Interviewer: What is the most distinctive residue at this site?

Designer: An isoleucine on a helix of the target, a phage tail assembly chaperone (protein E, also called 41 or 14) from Pseudomonadota. It lies in a hydrophobic patch flanked by acidic residues. All the structures and outcomes here are computed, and none has been tested experimentally.

Interviewer: The target sequence, possibly just one domain, is: MADEAETTSNPKIRTVPLDTPIIRGETKIESIQLRKPGGGELRGISLVQLGQLQADALHTLIPRISIPPLTKPEAMALEADDLLACGIEIGDFLLQNRRRTAAPEQ

The starting binder, a nanobody, is: QVQLVESGGGLVQAGGSLRLSCAASGFTGPILMMRWYRQAPGKEREWVAAIVVLLNTTYYADSVKGRFTISRDNAKNTVYLQMNSLKPEDTAVYYCNVLERISESTQKMYWGQGTQVTVSA

The two are predicted to dock like this:
């Protein structure tokens, strides 16, 4: 039942494959989904820092919006390449509502 | 057809320099990030450097900070890795990686074939 919501192609959910899986006991988390944050989930976080992919902002937000929910220590342990991949999706979420649709630039 | 073509690998003595190149072509969506990884014999592949294309910001693994520089040519979708002060521990196959946005919800990674870098004592 919950798996269906996690697997749908939903523009408010982004899937990020992890180069370095998160280990929880015998389980490996090899990808995570990120939900578009609501206003309450952005509380206490600088939107400028999120758009600039600043680690402190990303470490604070990711536990609030990830599926499965990451702990703060797990978010802080993300390797930089995976953190950046997450940050790109978060930044794109924040820009969706401020920008009219335009052709993406390279 | 997406293609990543690496070049610039070779043999060099410790303390020397090499410049790796990766020419990326065949993408239809935006390129989000261009990255370098390496894999030494008997070890797991490790991330080395990244450039986030939209922001033009660069990031490095601690083991290469101050010695390696990633850069790109915006017009040609080519990414470079300038490797200075090379050490025997830098010996590995170096892989180019590109992260493309293929839909609103999906990123896709592409890998090159790799180029060998060997640093002799």
């Amino acid at each position: 039942m919950a798996d269906e919501a996690e697997t749908t192609s939903n523009p408010k959910i982004r899937t990020v494959p992890l180069d370095t899986p998160i280990i929880r006991g015998e389980t490996k988390i090899e990808s995570i989904q990120l939900r578009k944050p609501g206003g309450g989930e952005l509380r206490g976080i600088s939107l400028v820092q999120l758009g600039q992919l600043q680690a402190d902002a990303l470490h604070t937000l990711i536990p609030r919006i990830s599926i499965p929910p990451l702990t703060k220590p797990e978010a802080m342990a993300l390797e930089a390449d995976d953190l950046l991949a997450c940050g790109i999706e978060i930044g794109d979420f924040l820009l969706q509502n401020r920008r009219r649709t335009a052709a993406p630039e390279q | 057809q997406v293609q990543l073509v690496e070049s610039g690998g070779g043999l060099v003595q410790a303390g020397g320099s090499l410049r790796l190149s990766c020419a990326a072509s065949g993408f239809t969506g935006p390129i989000l990030m261009m990255r370098w990884y390496r894999q030494a014999p008997g070890k797991e592949r490790e991330w080395v450097a990244a450039i986030v294309v939209l922001l033009n910001t660069t990031y490095y693994a601690d083991s290469v900070k101050g010695r390696f520089t990633i850069s790109r040519d915006n017009a040609k979708n080519t990414v470079y890795l300038q490797m200075n002060s090379l050490k025997p521990e830098d010996t590995a196959v170096y892989y180019c990686n590109v992260l493309e946005r293929i839909s609103e919800s999906t990123q896709k990674m592409y890998w090159g074939q790799g180029t060998q870098v060997t640093v002799s004592a």

With each chain numbered sequentially, how do they meet?

Designer: That isoleucine is I88. With the target's L53, L84 and A85, it meets the binder's CDR1 and CDR2. The binder's framework reaches target D19, A80 and D81, while CDR3 follows the target strand from I13 to P17 and also contacts E89. Each trial changes the binder and is compared with the template, the best design so far.

Interviewer: The first trial combines P30S, L32P and L55F. What do the old residues touch?

Designer: L32 rests on target I88 and L55 on target L53, while P30 has no stable contact. The variant scores far below the template, with no reliable pose. Proline may distort CDR1, or phenylalanine may crowd L53, but their effects can't be separated.

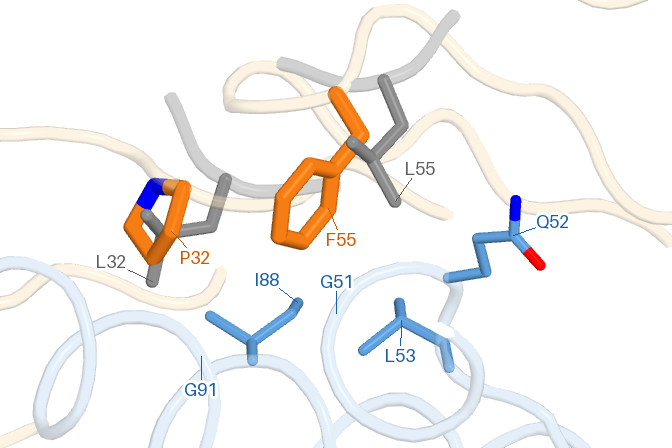
L55F and L32P near target L53 and I88, with old side chains in gray, new ones in orange and target residues in blue. Only one of the repeated predictions is pictured each time, with dashes for its possible hydrogen bonds; a bond that most other predictions lack is treated as absent in the text.

Interviewer: What about M33L, N56D and M109E?

Designer: M33 spans target L84, A85 and I88, M109 lies against target P17, and N56 has no lasting partner. This set underperforms badly in silico and yields no trustworthy pose. Branched leucine may fit less well than flexible methionine, and glutamate could be unwelcome near target D19.

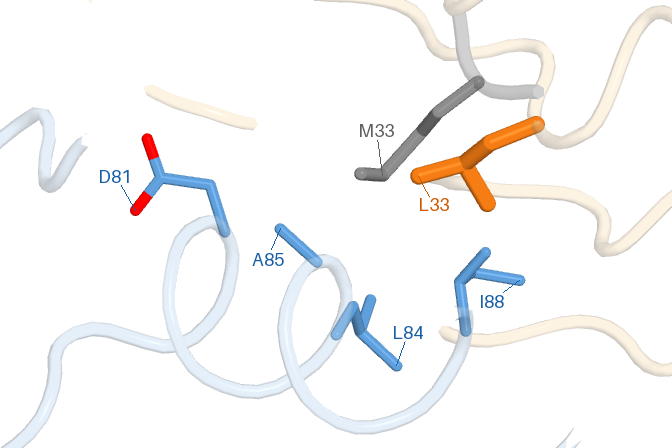
M33L with target D81, L84, A85 and I88.

Interviewer: And V52M alone?

Designer: V52, in CDR2, sits against target L53 and I88. The variant scores below the template. Methionine keeps both contacts, but binder L55 loses L53, so the longer side chain probably displaces its neighbour.

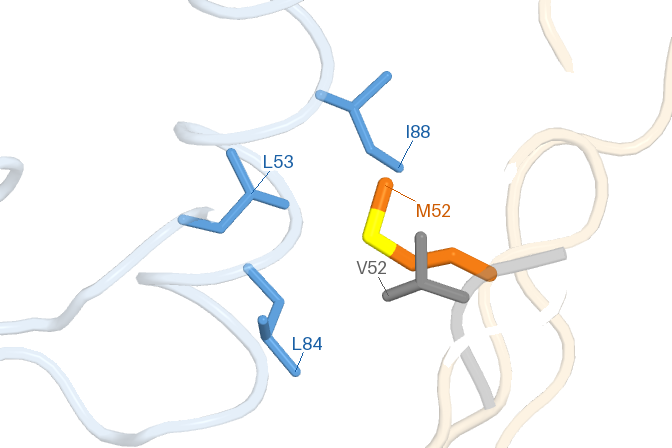
V52M among target L53, L84 and I88.

Interviewer: In CDR3, how does E104D fare?

Designer: E104 leans on target P11 and makes a backbone hydrogen bond to target R14. The result is about level, and the template stays. Aspartate only grazes target S9 and R14, which suggests the original contacts contribute little.

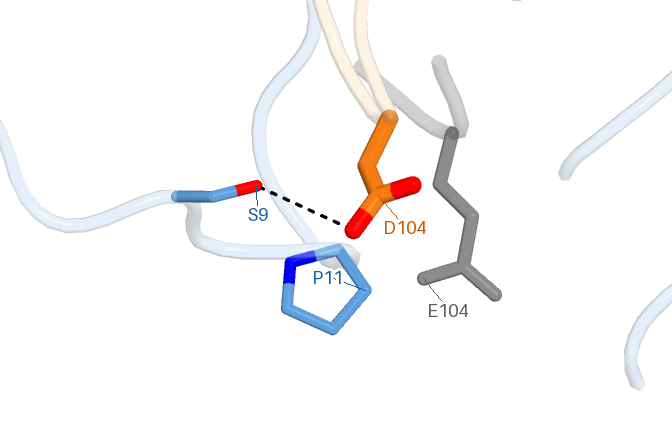
E104D near target S9 and P11.

Interviewer: Suppose P30I, E104I and S105N come together.

Designer: P30 has no regular partner, E104 meets target P11 and R14, and S105 touches R14 and pairs its backbone with target T15. The combination underperforms in silico. N105 keeps serine's contacts, I104 keeps only P11, and I30 finds nothing. Binder R101 gains a salt bridge to target D92, but binder Q107 loses its hydrogen bond to the target's A85 backbone. A small shift in CDR3 may be responsible.

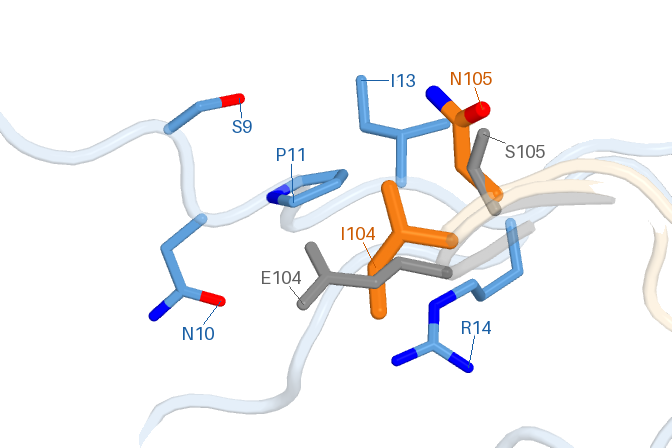
S105N and E104I near target P11, I13 and R14.

Interviewer: What happens with G29N and M33L?

Designer: G29 makes no steady contact, and M33 covers target L84, A85 and I88. The pair scores far below the template, and no pose is dependable. Suspicion falls on M33L again, though losing glycine's flexibility could also disturb CDR1.

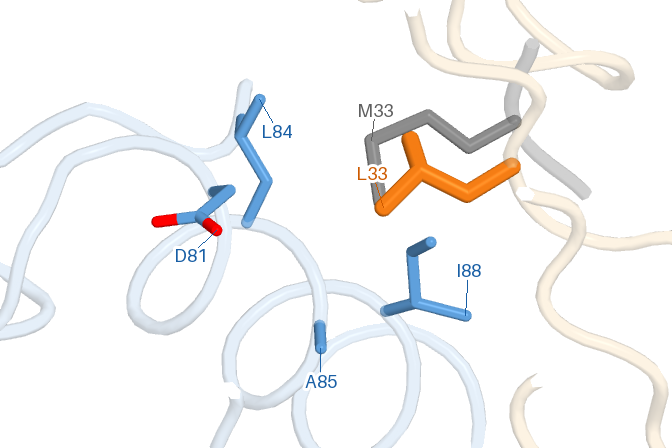
M33L beside target L84, A85 and I88.

Interviewer: Next is E100S.

Designer: E100, in CDR3, has no consistent contact with the target. The change outperforms the template in silico and is carried forward. Serine has no partner either, so contacts don't explain the gain. Removing a negative charge near an acidic surface might help, or the loop might settle differently.

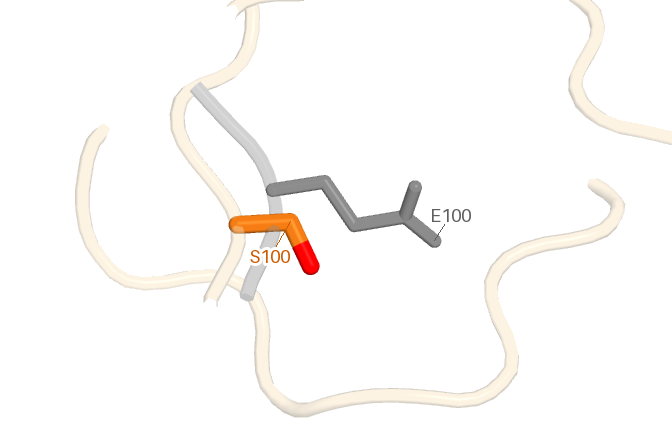
E100S, with no target residue close enough to be drawn.

Interviewer: How about I31T, L32I and L55R?

Designer: I31 has no stable partner, L32 meets target I88, and L55 meets target L53. Together they fall far below the template. T31 stays unengaged, I32 keeps I88, and R55 keeps L53 while adding a hydrogen bond to the target's G51 backbone. Binder L99 gains target P17, but binder V52 loses L53. I suspect that disturbed hydrophobic packing outweighs the additions.

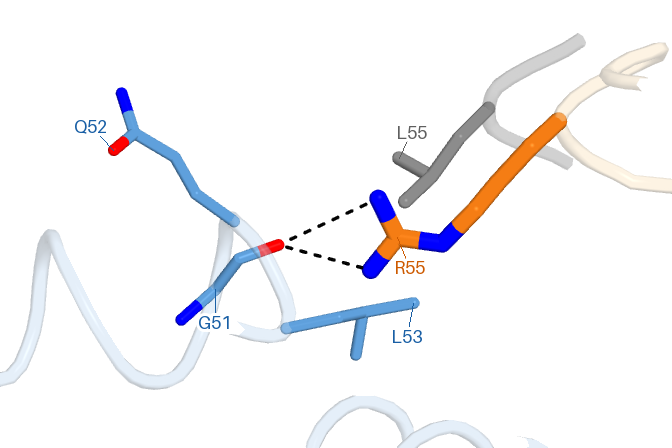
L55R with target G51, Q52 and L53.

Interviewer: And P30Y with Y59W?

Designer: Y59 lies on target L84, and P30 has no firm contact. In silico, the pair underperforms by a wide margin. Tryptophan still touches L84, and Y30 brushes target P104. Extra bulk could be the trouble, but the contacts offer no clear explanation.

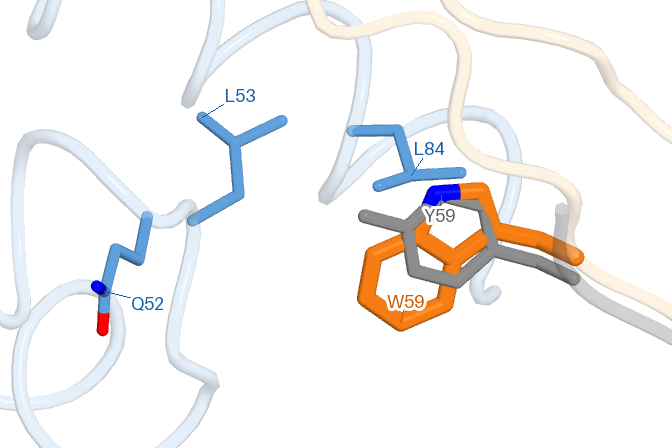
Y59W near target Q52, L53 and L84.

Interviewer: What does V52M do now that the template carries E100S?

Designer: Valine still touches target L53 and I88, and the variant again scores below the template. As before, methionine holds both while binder L55 loses L53, supporting the idea that space here is tight.

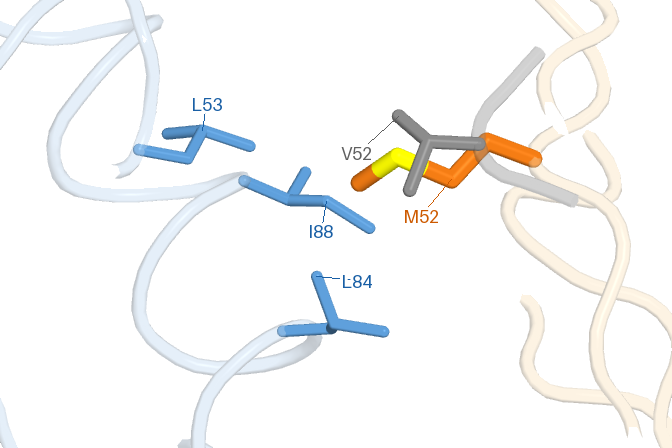
V52M beside target L53, L84 and I88.

Interviewer: What about R101L?

Designer: In this template, R101 forms salt bridges with target E89 and D92, although it also sits near the target's positively charged R14. The variant scores far lower and has no credible pose. Leucine cannot pair with acids, so those bridges probably matter more than any repulsion from R14.

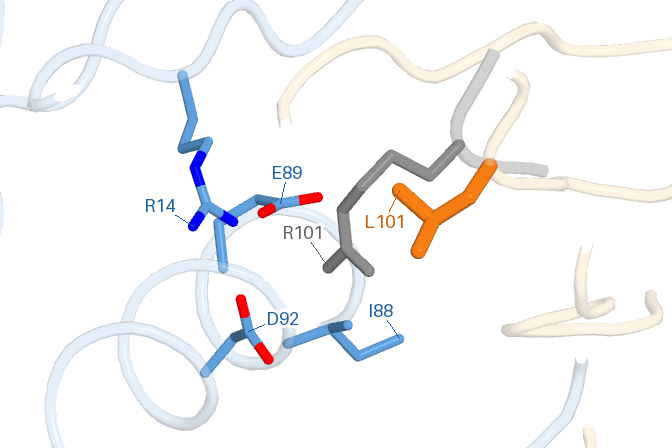
R101L laid onto the earlier design's pose, with target R14, I88, E89 and D92.

Interviewer: And L32E on its own?

Designer: L32 packs against target I88. This change underperforms the template in silico. Glutamate still reaches I88, but it likely suits that nonpolar surface poorly, and it brings a negative charge toward target E89.

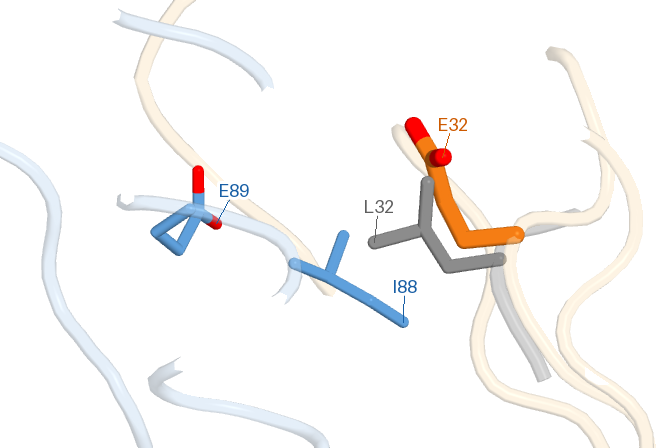
L32E near target I88 and E89.

Interviewer: Take I31L, L32I and L55I, all swaps between isomers.

Designer: L32 and L55 cover target I88 and L53 respectively, and I31 has no lasting contact. The result is far below the template, with no reliable placement on the target. Since hydrophobicity hardly changes, shape is the likely issue: isoleucine branches closer to the backbone than leucine. Which swap matters is unresolved.

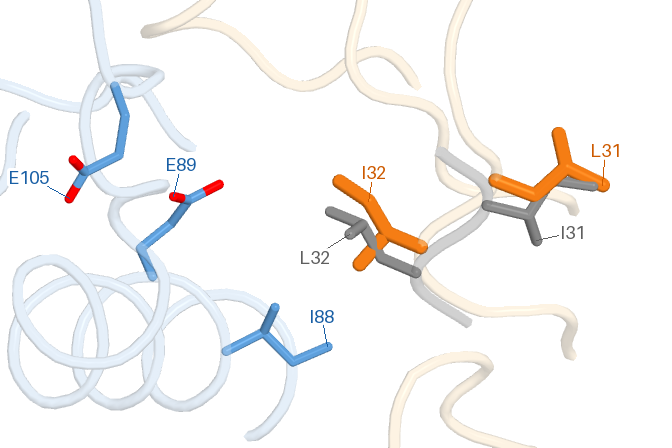
L32I and I31L with target I88, E89 and E105.

Interviewer: How do P30Q, L54F and T106I fare?

Designer: P30 and L54 have no steady partners, and T106 only skims target T15. The trio scores above the template and replaces it. F54 reaches target I88, I106 packs against T15, and binder Q107 now also rests on target A85, while Q30 remains free. Added nonpolar contact plausibly helps, though no single change can take the credit.

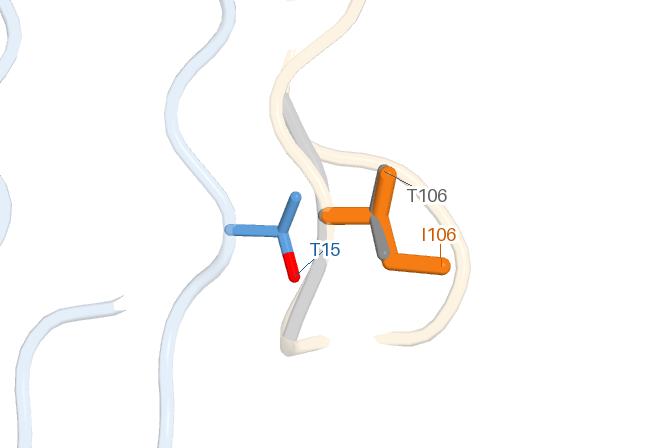
T106I beside target T15.

Interviewer: Then S105G?

Designer: S105 makes a backbone-to-backbone hydrogen bond with target T15. The variant roughly ties with the template, which is retained. Binder I106 loses its packing on T15 and binder Q107 its packing on target A85, but glycine keeps the hydrogen bond. That bond needs no side chain, which may explain the tolerance.

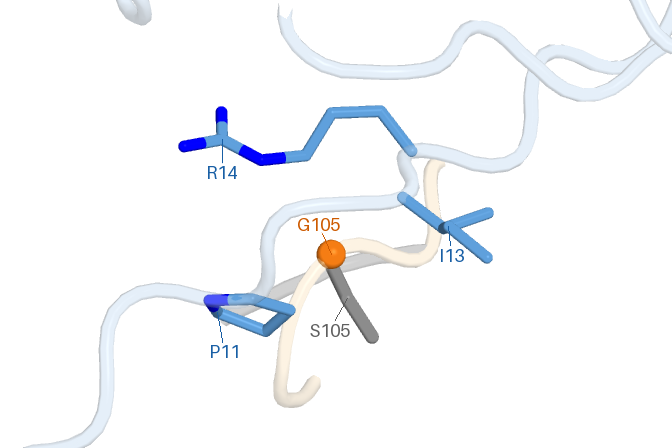
S105G near target P11, I13 and R14.

Interviewer: What comes of Q107S?

Designer: Q107 pairs its backbone with target T15, packs against target V16, P17, A85 and E89, and hydrogen bonds to E89 and the A85 backbone. The variant scores below the template. Serine keeps the bonds to T15 and E89 but loses the rest. Binder R35 gains a hydrogen bond to the target's D81 backbone and binder L99 reaches P17, apparently without compensating. Glutamine's length probably lets it fill the gap between strand and helix.

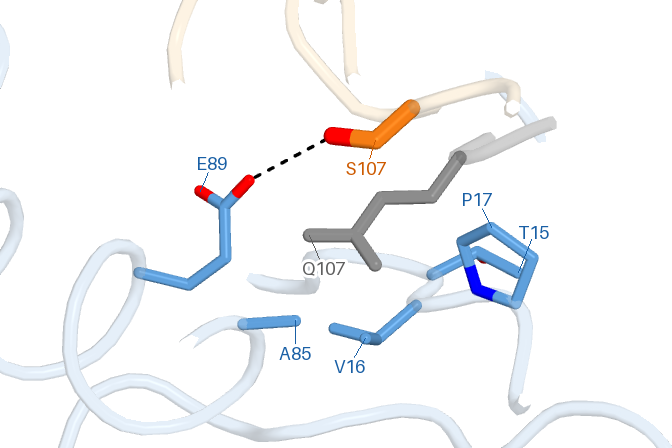
Q107S with target T15, V16, P17, A85 and E89.

Interviewer: And G29N, M33L and I106T together?

Designer: G29 has no regular contact, M33 lies across target L84, A85 and I88, and I106 rests on target T15. This set underperforms heavily in silico. N29 finds no partner, L33 loses A85, and T106 scarcely reaches T15. Binder Q107 also loses its packing on A85, though binder R35 bonds to the target's D81 backbone. Poorer coverage of A85 is a plausible cause. Every variant with M33L scores far lower, but that change never comes alone.

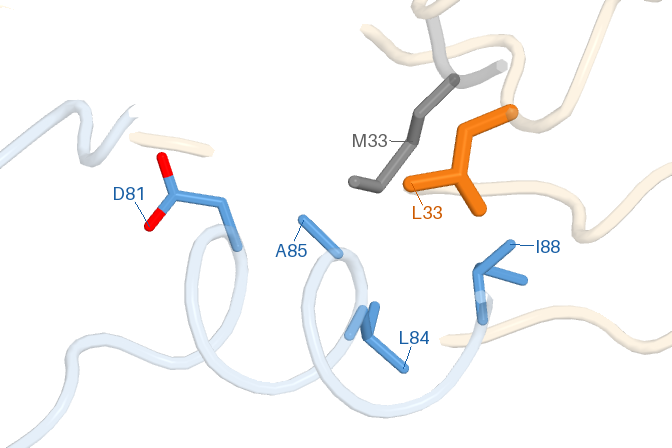
M33L near target D81, L84, A85 and I88.

Interviewer: What about F54S with S103D?

Designer: F54 touches target I88, and S103 has no stable partner. The pair outperforms the template in silico and takes its place. Neither new residue makes a steady contact, so the contacts don't account for the gain. The phenylalanine's packing appears dispensable, at least alongside D103.

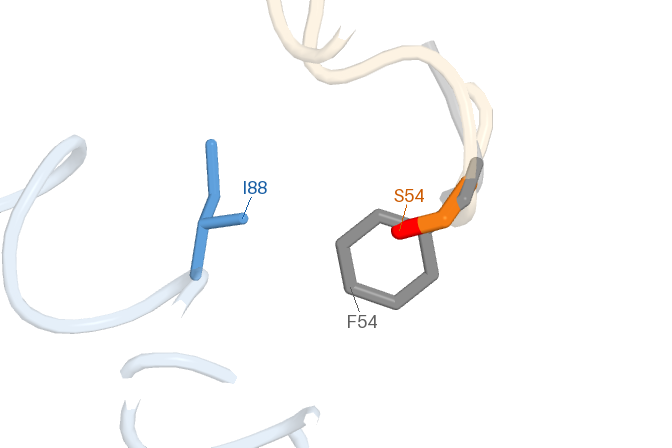
F54S near target I88.

Interviewer: Which design is best overall?

Designer: That last one, carrying P30Q, L54S, E100S, S103D and T106I relative to the start. It scores far above the starting design, and its interface is predicted with confidence. Its sequence is: QVQLVESGGGLVQAGGSLRLSCAASGFTGQILMMRWYRQAPGKEREWVAAIVVSLNTTYYADSVKGRFTISRDNAKNTVYLQMNSLKPEDTAVYYCNVLSRIDESIQKMYWGQGTQVTVSA

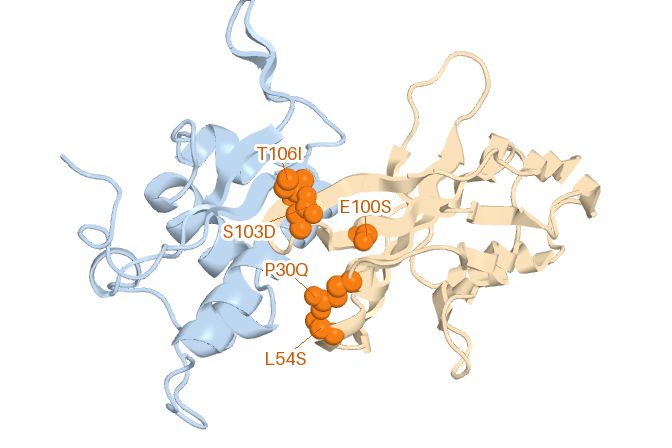
The final complex, with the target in pale blue, the binder in pale orange and side chains that differ from the start as orange spheres.

Interviewer: So what does this target want from a binder?

Designer: The predictions favor closely fitted nonpolar side chains over target L53, L84, A85 and I88: binder L32, M33, V52 and L55, with Y59 alongside. In CDR3 they favor a positive R101 facing target E89, a long, polar Q107 between strand and helix, and backbone pairing with target T15. Binder I106, L99 and M109 add packing on target T15, A85 and P17 respectively. In the framework, Y37 hydrogen bonds to target D81, W47 covers A80 and D81, and R45 forms a salt bridge with D19, although no trial tests these.

Binder positions 104 and 105 tolerate some variation, and the best design has small polar residues at 54, 100 and 103, free of steady contacts. The predictions argue against a negative charge at 32, a longer side chain at 52, a nonpolar one at 101 and a short one at 107. With less certainty, because the changes come in groups, they also discourage replacing M33, L55 or Y59, even with similar residues.